The target, an HTH luxR-type domain-containing protein from unclassified Bacteroidota: MIGKHVAEIVNLNIMSHESKPLLTQSEIIVLNLLSQGFKRSVVASKMGNSINAVNFHCKNIFRKLETDNLVTALEKARQQKIL

The starting binder, a nanobody: QVQLVESGGGLVQAGDSLRLSCAASGRIDSTETMAWFRQAPGKEREFVAAIIWLVDLTYYADSVRGRFTISKDNAKNTVNLRMNSLKSEDTAIYYCAAGKPKGYRGRLRESDVAYWGQGTQVTVSS

The predicted pose of the binder on its target:
């Protein structure tokens, strides 16, 4: 059991080091629509998603950009040229 | 299921402009990326330009940025590539493609393509 745990930790570190956190296509679309000033409910409608799905995307966006709010996420996305 | 058909290719002189169109038969998922690729003789197929249908976010290969413009027409269900200041190096078969890219730049890789057109030849003579 210890060997499996160590292998999982090593795999997580390898993935974190080699594959920088990438926004998915859906996350890029959500971020782009939010940057235009659309509310999350409108974003959900435009994507054919539930508002819960959009909220889940926002949570993942904030985690991947290492931010805790939309304003900072948009600023970071512009600096990284994601937008 | 979506079928993609390119048109507008032909023989032109260096410095000319040309407009390619890609008609989609079927419903395009609005969250998909539409793209143009090209393959010159003896070379691997390369990315040219892409547009995310829902948000009109566009991406270009460095070799064409500033000369080519990708756009869409929702009413005609088409994606267009306006090619200005053509060079002999732009000679290739141009392919329309659709798919969902992985990653935060929206660039479509061949492995992400779900649908390919048959291609249209563009030849730029000096």
């Amino acid at each position: 059991m210890i060997g499996k745990h160590v292998a999982e930790i090593v795999n997580l570190n390898i993935m974190s080091h080699e594959s920088k956190p990438l926004l998915t296509q859906s996350e890029i679309i959500v971020l782009n629509l939010l940057s235009q000033g659309f509310k999350r409910s409108v974003v959900a409608s435009k994507m054919g998603n539930s508002i819960n799905a959009v909220n889940f995307h926002c949570k993942n966006i904030f985690r991947k950009l290492e931010t805790d709010n939309l304003v900072t996420a948009l600023e970071k996305a512009r600096q990284q040229k994601i937008l | 299921q979506v079928q993609l058909v390119e048109s507008g290719g032909g023989l032109v002189q260096a410095g000319d402009s040309l407009r390619l169109s890609c008609a989609a038969s079927g419903r395009i998922d609005s969250t998909e990326t539409m793209a143009w690729f090209r393959q010159a003789p003896g070379k691997e197929r390369e990315f040219v330009a892409a547009i995310i249908w829902l948000v009109d976010l566009t991406y270009y290969a460095d070799s064409v940025r500033g000369r080519f413009t990708i756009s869409k027409d929702n009413a005609k269900n088409t994606v267009n590539l306006r090619m200005n200041s053509l060079k002999s190096e732009d000679t290739a078969i141009y392919y329309c493609a659709a798919g969902k890219p992985k990653g935060y730049r929206g660039r479509l890789r061949e492995s992400d393509v779900a649908y390919w057109g048959q291609g249209t030849q563009v030849t730029v003579s000096s």

Residues are numbered sequentially along each chain, not by an antibody scheme. All structures here are computed models, and every binding outcome is a prediction drawn from them rather than a measurement.

The site is largely helical. From the binder's CDR1, the Thr31 backbone and Thr33 hydrogen-bond to target Gln25, and Thr31 also rests against target Ile29. CDR2 supplies hydrophobic side chains: Ile52 meets target Ile29, Leu54 lies against target Lys46 and Met47, and Val55 against target Asn32 and Leu33. In CDR3, Pro101 sits on target Gln25, while Tyr104 touches target Ile28 and Ile82 and shares a backbone hydrogen bond with target Leu23. Each variant is compared with the baseline, the best design so far.

The combination T31H, L54W and G103I, compared with the baseline, is predicted to reduce affinity for the target. All three add bulk: at the contact with target Gln25 and Ile29, beside target Lys46 and Met47, and where a glycine grazes target Leu22 and Leu23. Crowding is plausible, but no reliable pose emerges and no single mutation can be blamed.

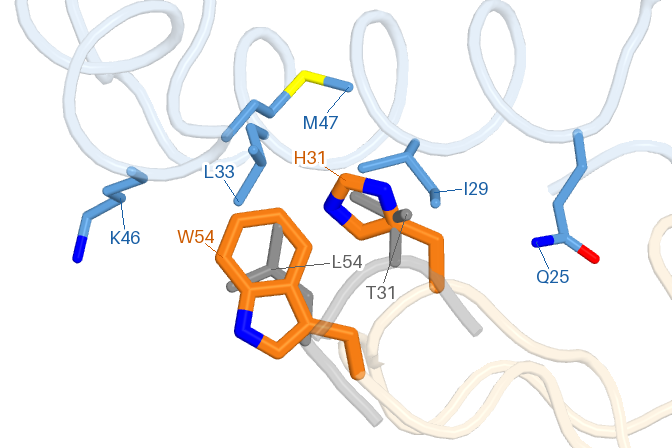
L54W and T31H near target Gln25, Ile29, Lys46 and Met47, with old side chains gray, new ones orange and target residues blue. Dashes in these pictures mark polar contacts in a single prediction; only those that persist from model to model count as bonds in the text.

Next comes L54D alone, and predicted binding worsens sharply. The variant cannot be placed with confidence. Although aspartate might seem a partner for target Lys46, leucine probably serves to cover that lysine's hydrocarbon stem and the neighboring Met47, which a short, charged group does poorly.

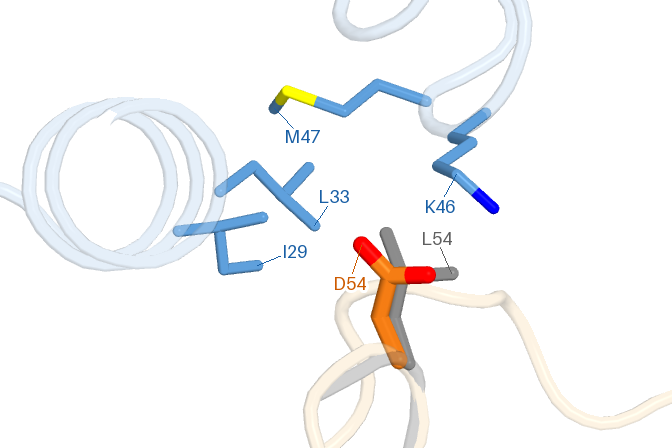
L54D overlaid on the earlier pose, near target Lys46 and Met47.

If T33N is introduced, binding is expected to stay about the same. The pose shifts, but asparagine, also small and polar, keeps the hydrogen bond to target Gln25. The baseline is unchanged.

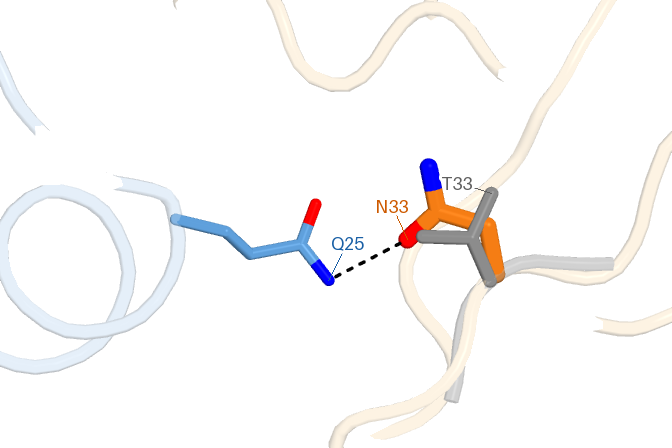
T33N beside target Gln25, with the old binder overlaid on the new pose.

With mutation E32T, predicted binding is preserved. Glutamate only brushes target Gln25 and threonine makes no lasting contact, so little appears to be at stake. The binder keeps Glu32.

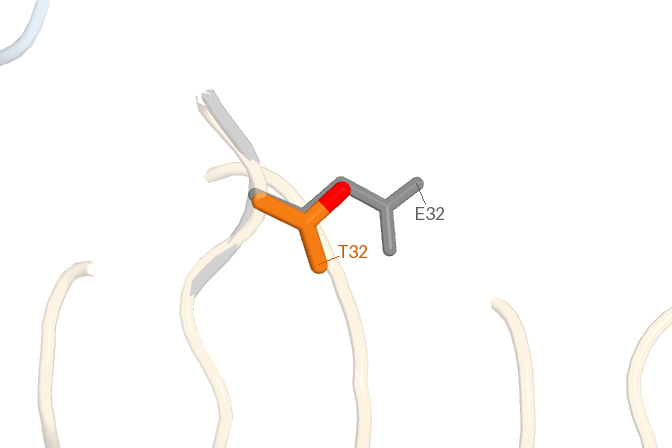
E32T, with no target residue close enough to draw.

Together, T33S, I52T and Y104L are predicted to reduce affinity relative to the baseline. They trim a hydrogen-bond partner of target Gln25, put a polar group beside target Ile29, and remove the ring lying against target Ile28 and Ile82. The pose is uncertain, and the three effects cannot be separated.

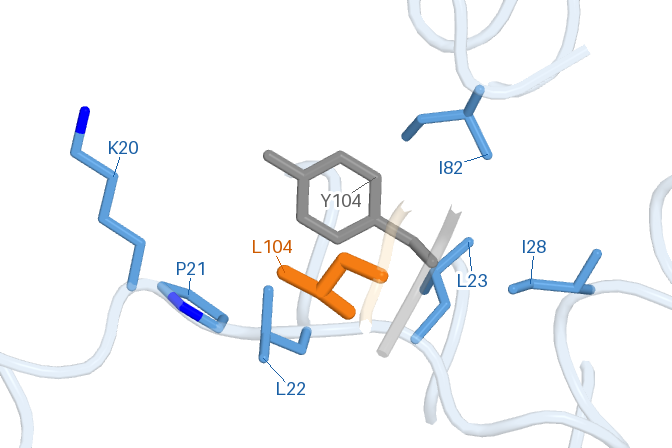
Y104L overlaid on the earlier pose, near target Leu23, Ile28 and Ile82.

For R105E, modelled binding holds. Arginine skims target Ile28 and Gln80, whereas glutamate lies against target Lys20. The opposite charges look complementary, yet bring no clear gain, and the mutation is not kept.

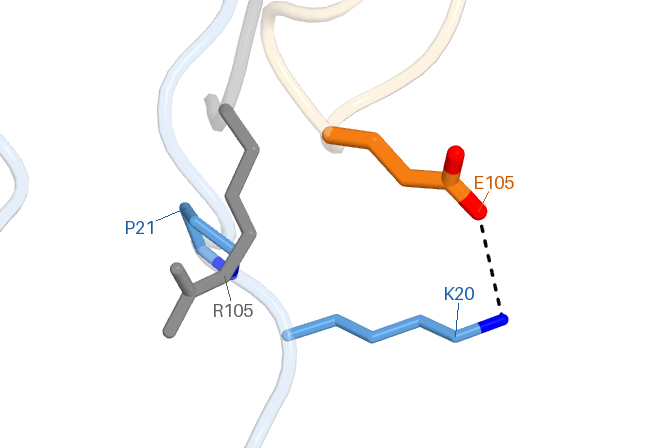
R105E near target Lys20 and Pro21.

If T31V, T33I and P101R are introduced, binding is expected to weaken greatly. All three original residues engage target Gln25. The mutations strip two hydroxyls from around this polar residue and replace a rigid proline with a long, charged chain. That may disrupt the fit, though there is no dependable pose to confirm it.

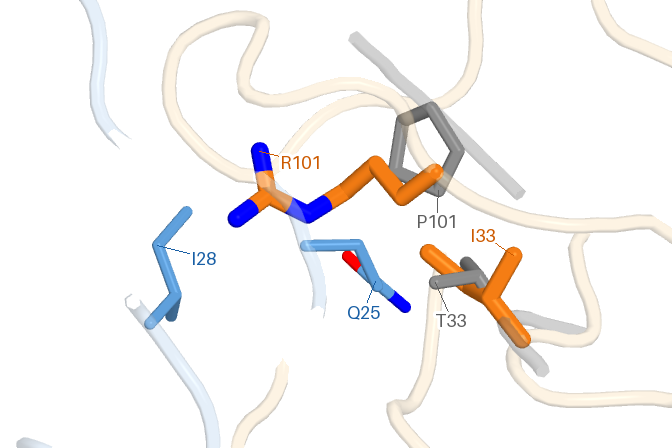
P101R and T33I overlaid on the earlier pose, near target Gln25 and Ile28.

With V55I, R105H and R107E, predicted binding is enhanced. Binder Ile55, one carbon larger than valine, keeps target Asn32 and Leu33 and also reaches Ile29. Binder His105 settles against target Ile28, which arginine only skims, while position 107 makes no stable contact before or after. Fuller hydrophobic coverage is a likely reason, but the credit belongs to the set. All three enter the baseline.

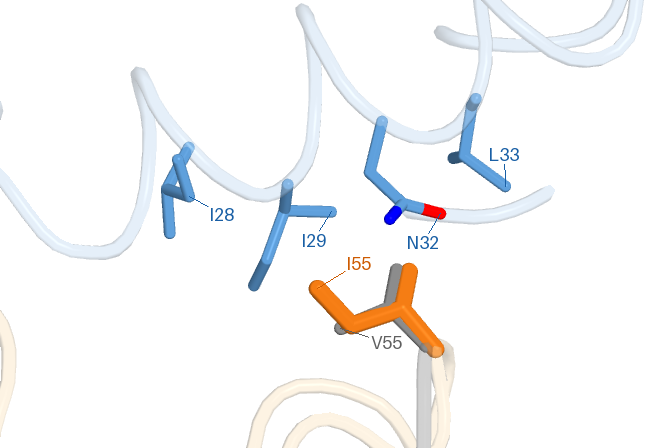
V55I among target Ile28, Ile29, Asn32 and Leu33.

L54T, L57M and Y104W, compared with this new baseline, are predicted to reduce affinity severely. The binder loses the leucine against target Lys46 and Met47, alters a glancing contact with target Ile28, and enlarges the ring at 104, which now lies on target Leu22 and Leu23. No trustworthy pose shows which matters most.

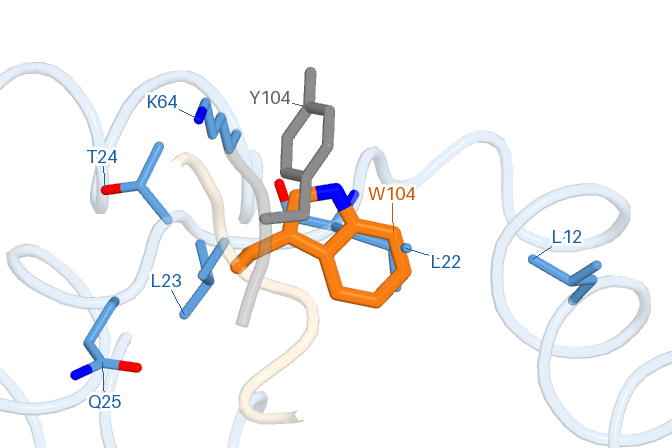
Y104W overlaid on the earlier pose, near target Leu22, Leu23 and Thr24.

In the case of Y104F, computed binding worsens. The pose shifts, and where tyrosine rests on target Leu22 and Leu23, phenylalanine merely grazes target Leu23 and Ile28. Only a hydroxyl is removed, so it may help position the ring, although no hydrogen bond from it is identified.

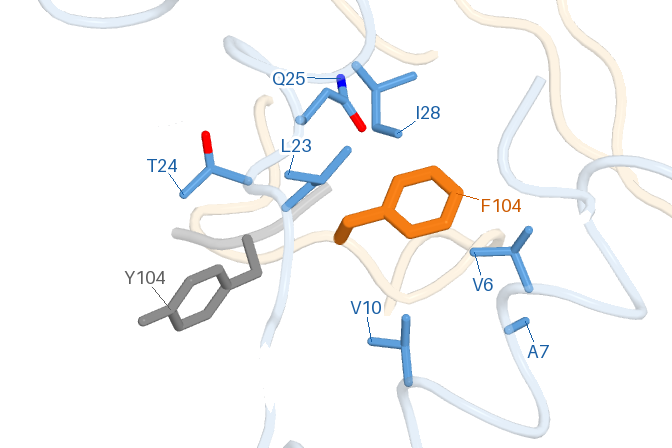
Y104F near target Leu23, Thr24, Gln25 and Ile28.

If T33N is introduced into the present baseline, binding is expected to improve. The hydrogen bond to target Gln25 persists, and binder Lys100 now presses against that same glutamine. Asn33 is carried forward. The same mutation is neutral in the starting design, so its value apparently depends on the surrounding sequence.

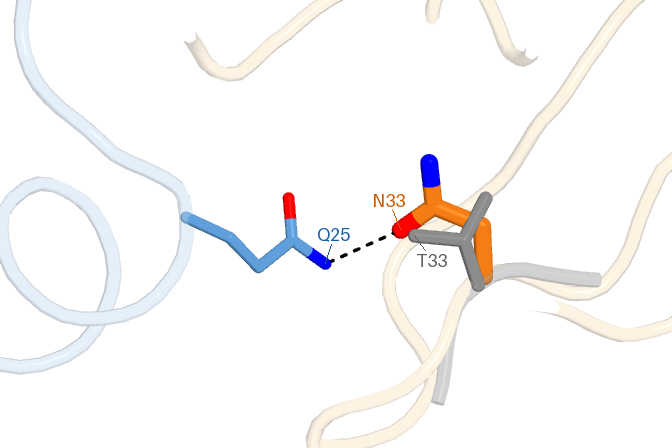
T33N and target Gln25, with the old binder overlaid on the new pose.

With mutation I52T, predicted binding is greatly diminished. Isoleucine spans target Gln25 and Ile29, but threonine reaches only Ile29. Binder Thr31 also loses target Met47, and binder Lys100 loses target Gln25. A new hydrogen bond from binder Ser30 to the target Met47 backbone does not compensate. Threonine seems too small and polar for this spot.

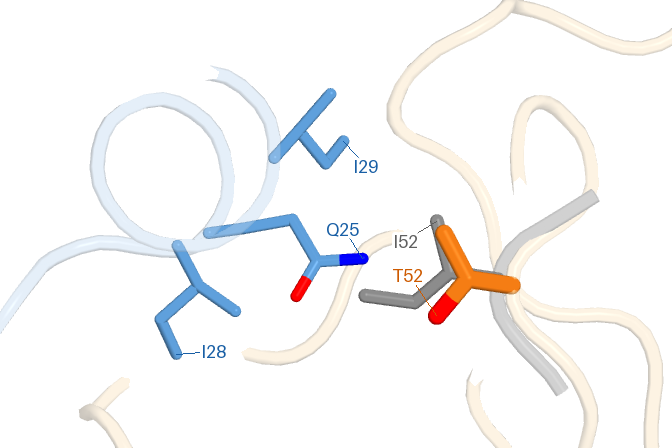
I52T facing target Gln25, Ile28 and Ile29.

I52K, compared with the baseline, is predicted to reduce affinity drastically. No convincing pose is found. Lysine has ample length, but it would presumably bury a charge against target Gln25 and Ile29, neither of which can neutralize it.

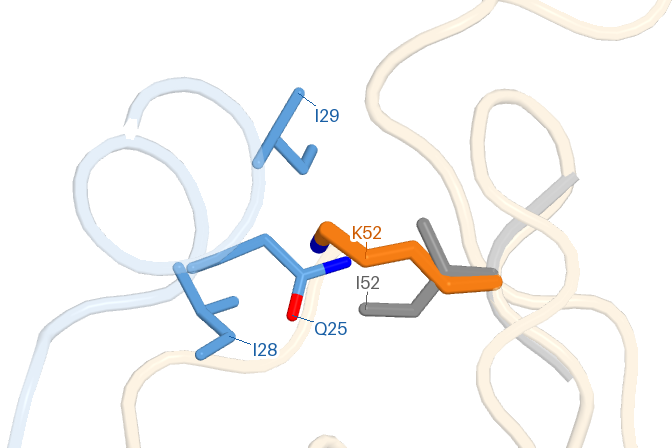
I52K overlaid on the earlier pose, near target Gln25, Ile28 and Ile29.

For the combination T31S, I52F and Y104L, modelled binding worsens. In a shifted pose, binder Ser31 keeps the backbone bond to target Gln25 but gives up target Ile29 and Met47. Binder Phe52 adds target Ile28, and binder Leu104 touches target Thr24 as well as Leu22. Elsewhere in the binder, His105 moves from target Ile28 to Leu22, Lys100 leaves target Gln25, and Ser30 bonds to the target Met47 backbone. The new contacts apparently do not repay those lost.

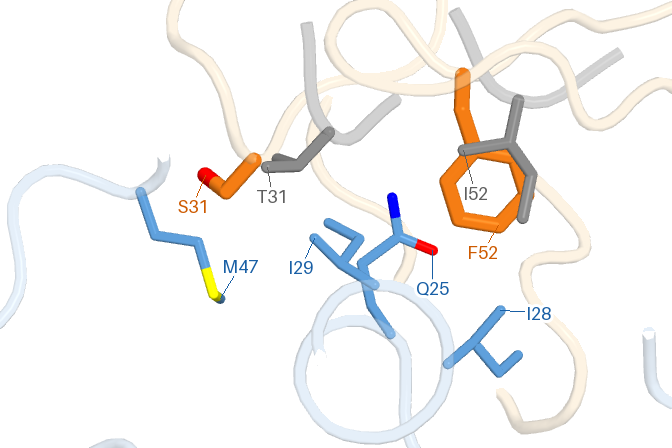
I52F and T31S near target Gln25, Ile28, Ile29 and Met47.

If L54T is introduced alone, binding is expected to weaken greatly. Threonine touches target Ile29 instead of Lys46 and Met47. Binder Ser30 gains contact and a hydrogen bond with target Met47, but binder Thr31 loses that residue and binder Lys100 loses target Gln25. As with aspartate, a short polar side chain seems unable to replace leucine's nonpolar reach.

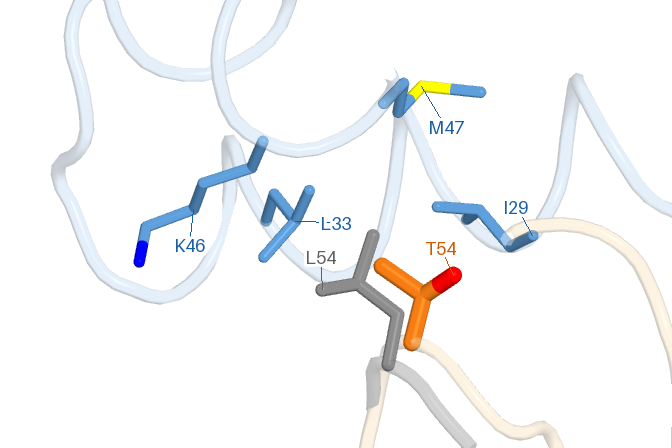
L54T near target Ile29, Leu33, Lys46 and Met47.

With mutation L57R, predicted binding is enhanced. Leucine hardly reaches target Ile28, whereas arginine lies against it and hydrogen-bonds to the backbone of target Ile82. Binder Tyr104 also regains target Leu23. Arginine probably suits this position because its stem can cover a hydrophobic residue while its tip donates a hydrogen bond. The mutation is kept.

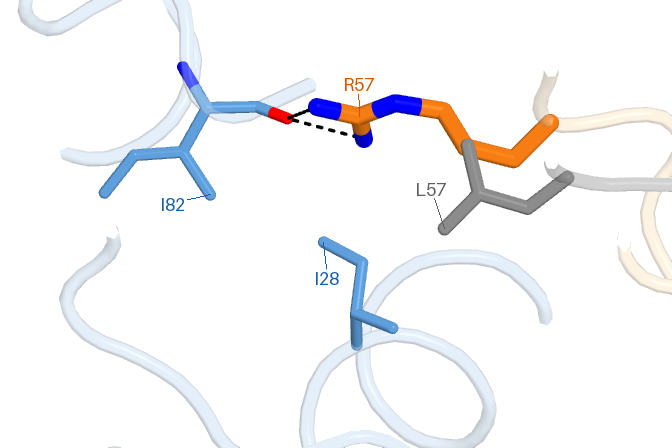
L57R beside target Ile28 and Ile82.

The best design overall therefore carries T33N, V55I, L57R, R105H and R107E. It is predicted to bind far better than the starting nanobody, with moderate confidence in the modelled interface.

Its sequence: QVQLVESGGGLVQAGDSLRLSCAASGRIDSTENMAWFRQAPGKEREFVAAIIWLIDRTYYADSVRGRFTISKDNAKNTVNLRMNSLKSEDTAIYYCAAGKPKGYHGELRESDVAYWGQGTQVTVSS

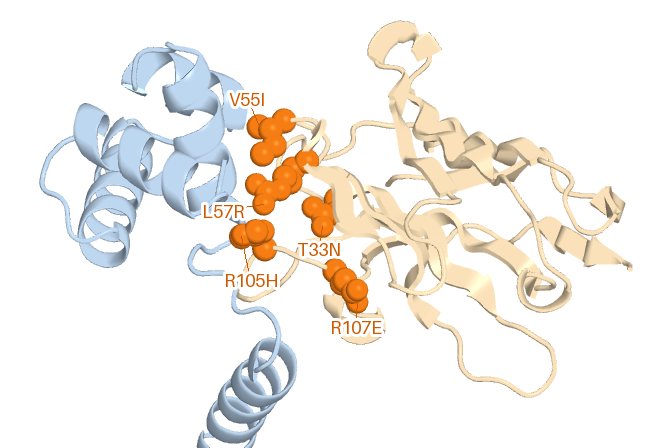
The whole final complex, with the target pale blue, the binder pale orange and side chains that differ from the start as orange spheres.

The predictions favor a binder that surrounds target Gln25 with hydrogen bonds and covers the hydrophobic surface next to it. Binder Asn33 and the backbones of Thr31 and Gly103 supply those bonds, with Lys100 and Pro101 packed alongside. In CDR2, medium-sized aliphatic side chains are favored: Ile52 on target Gln25 and Ile29, Leu54 on target Leu33, Lys46 and Met47, and Ile55 on target Ile29, Asn32 and Leu33. Binder position 57 benefits from arginine, a long hydrogen-bond donor, and position 104 does best with tyrosine against the target loop from Pro21 to Leu23. Binder His105 contacts target Leu23 and Ile28, though its benefit, like that of Ile55, is seen only in combination.

The predictions argue most clearly against short polar or charged residues at binder positions 52 and 54, and against removing the Tyr104 hydroxyl. Combinations that replace binder Thr31, Pro101 or Gly103 also fare poorly, although those mutations are never tested alone.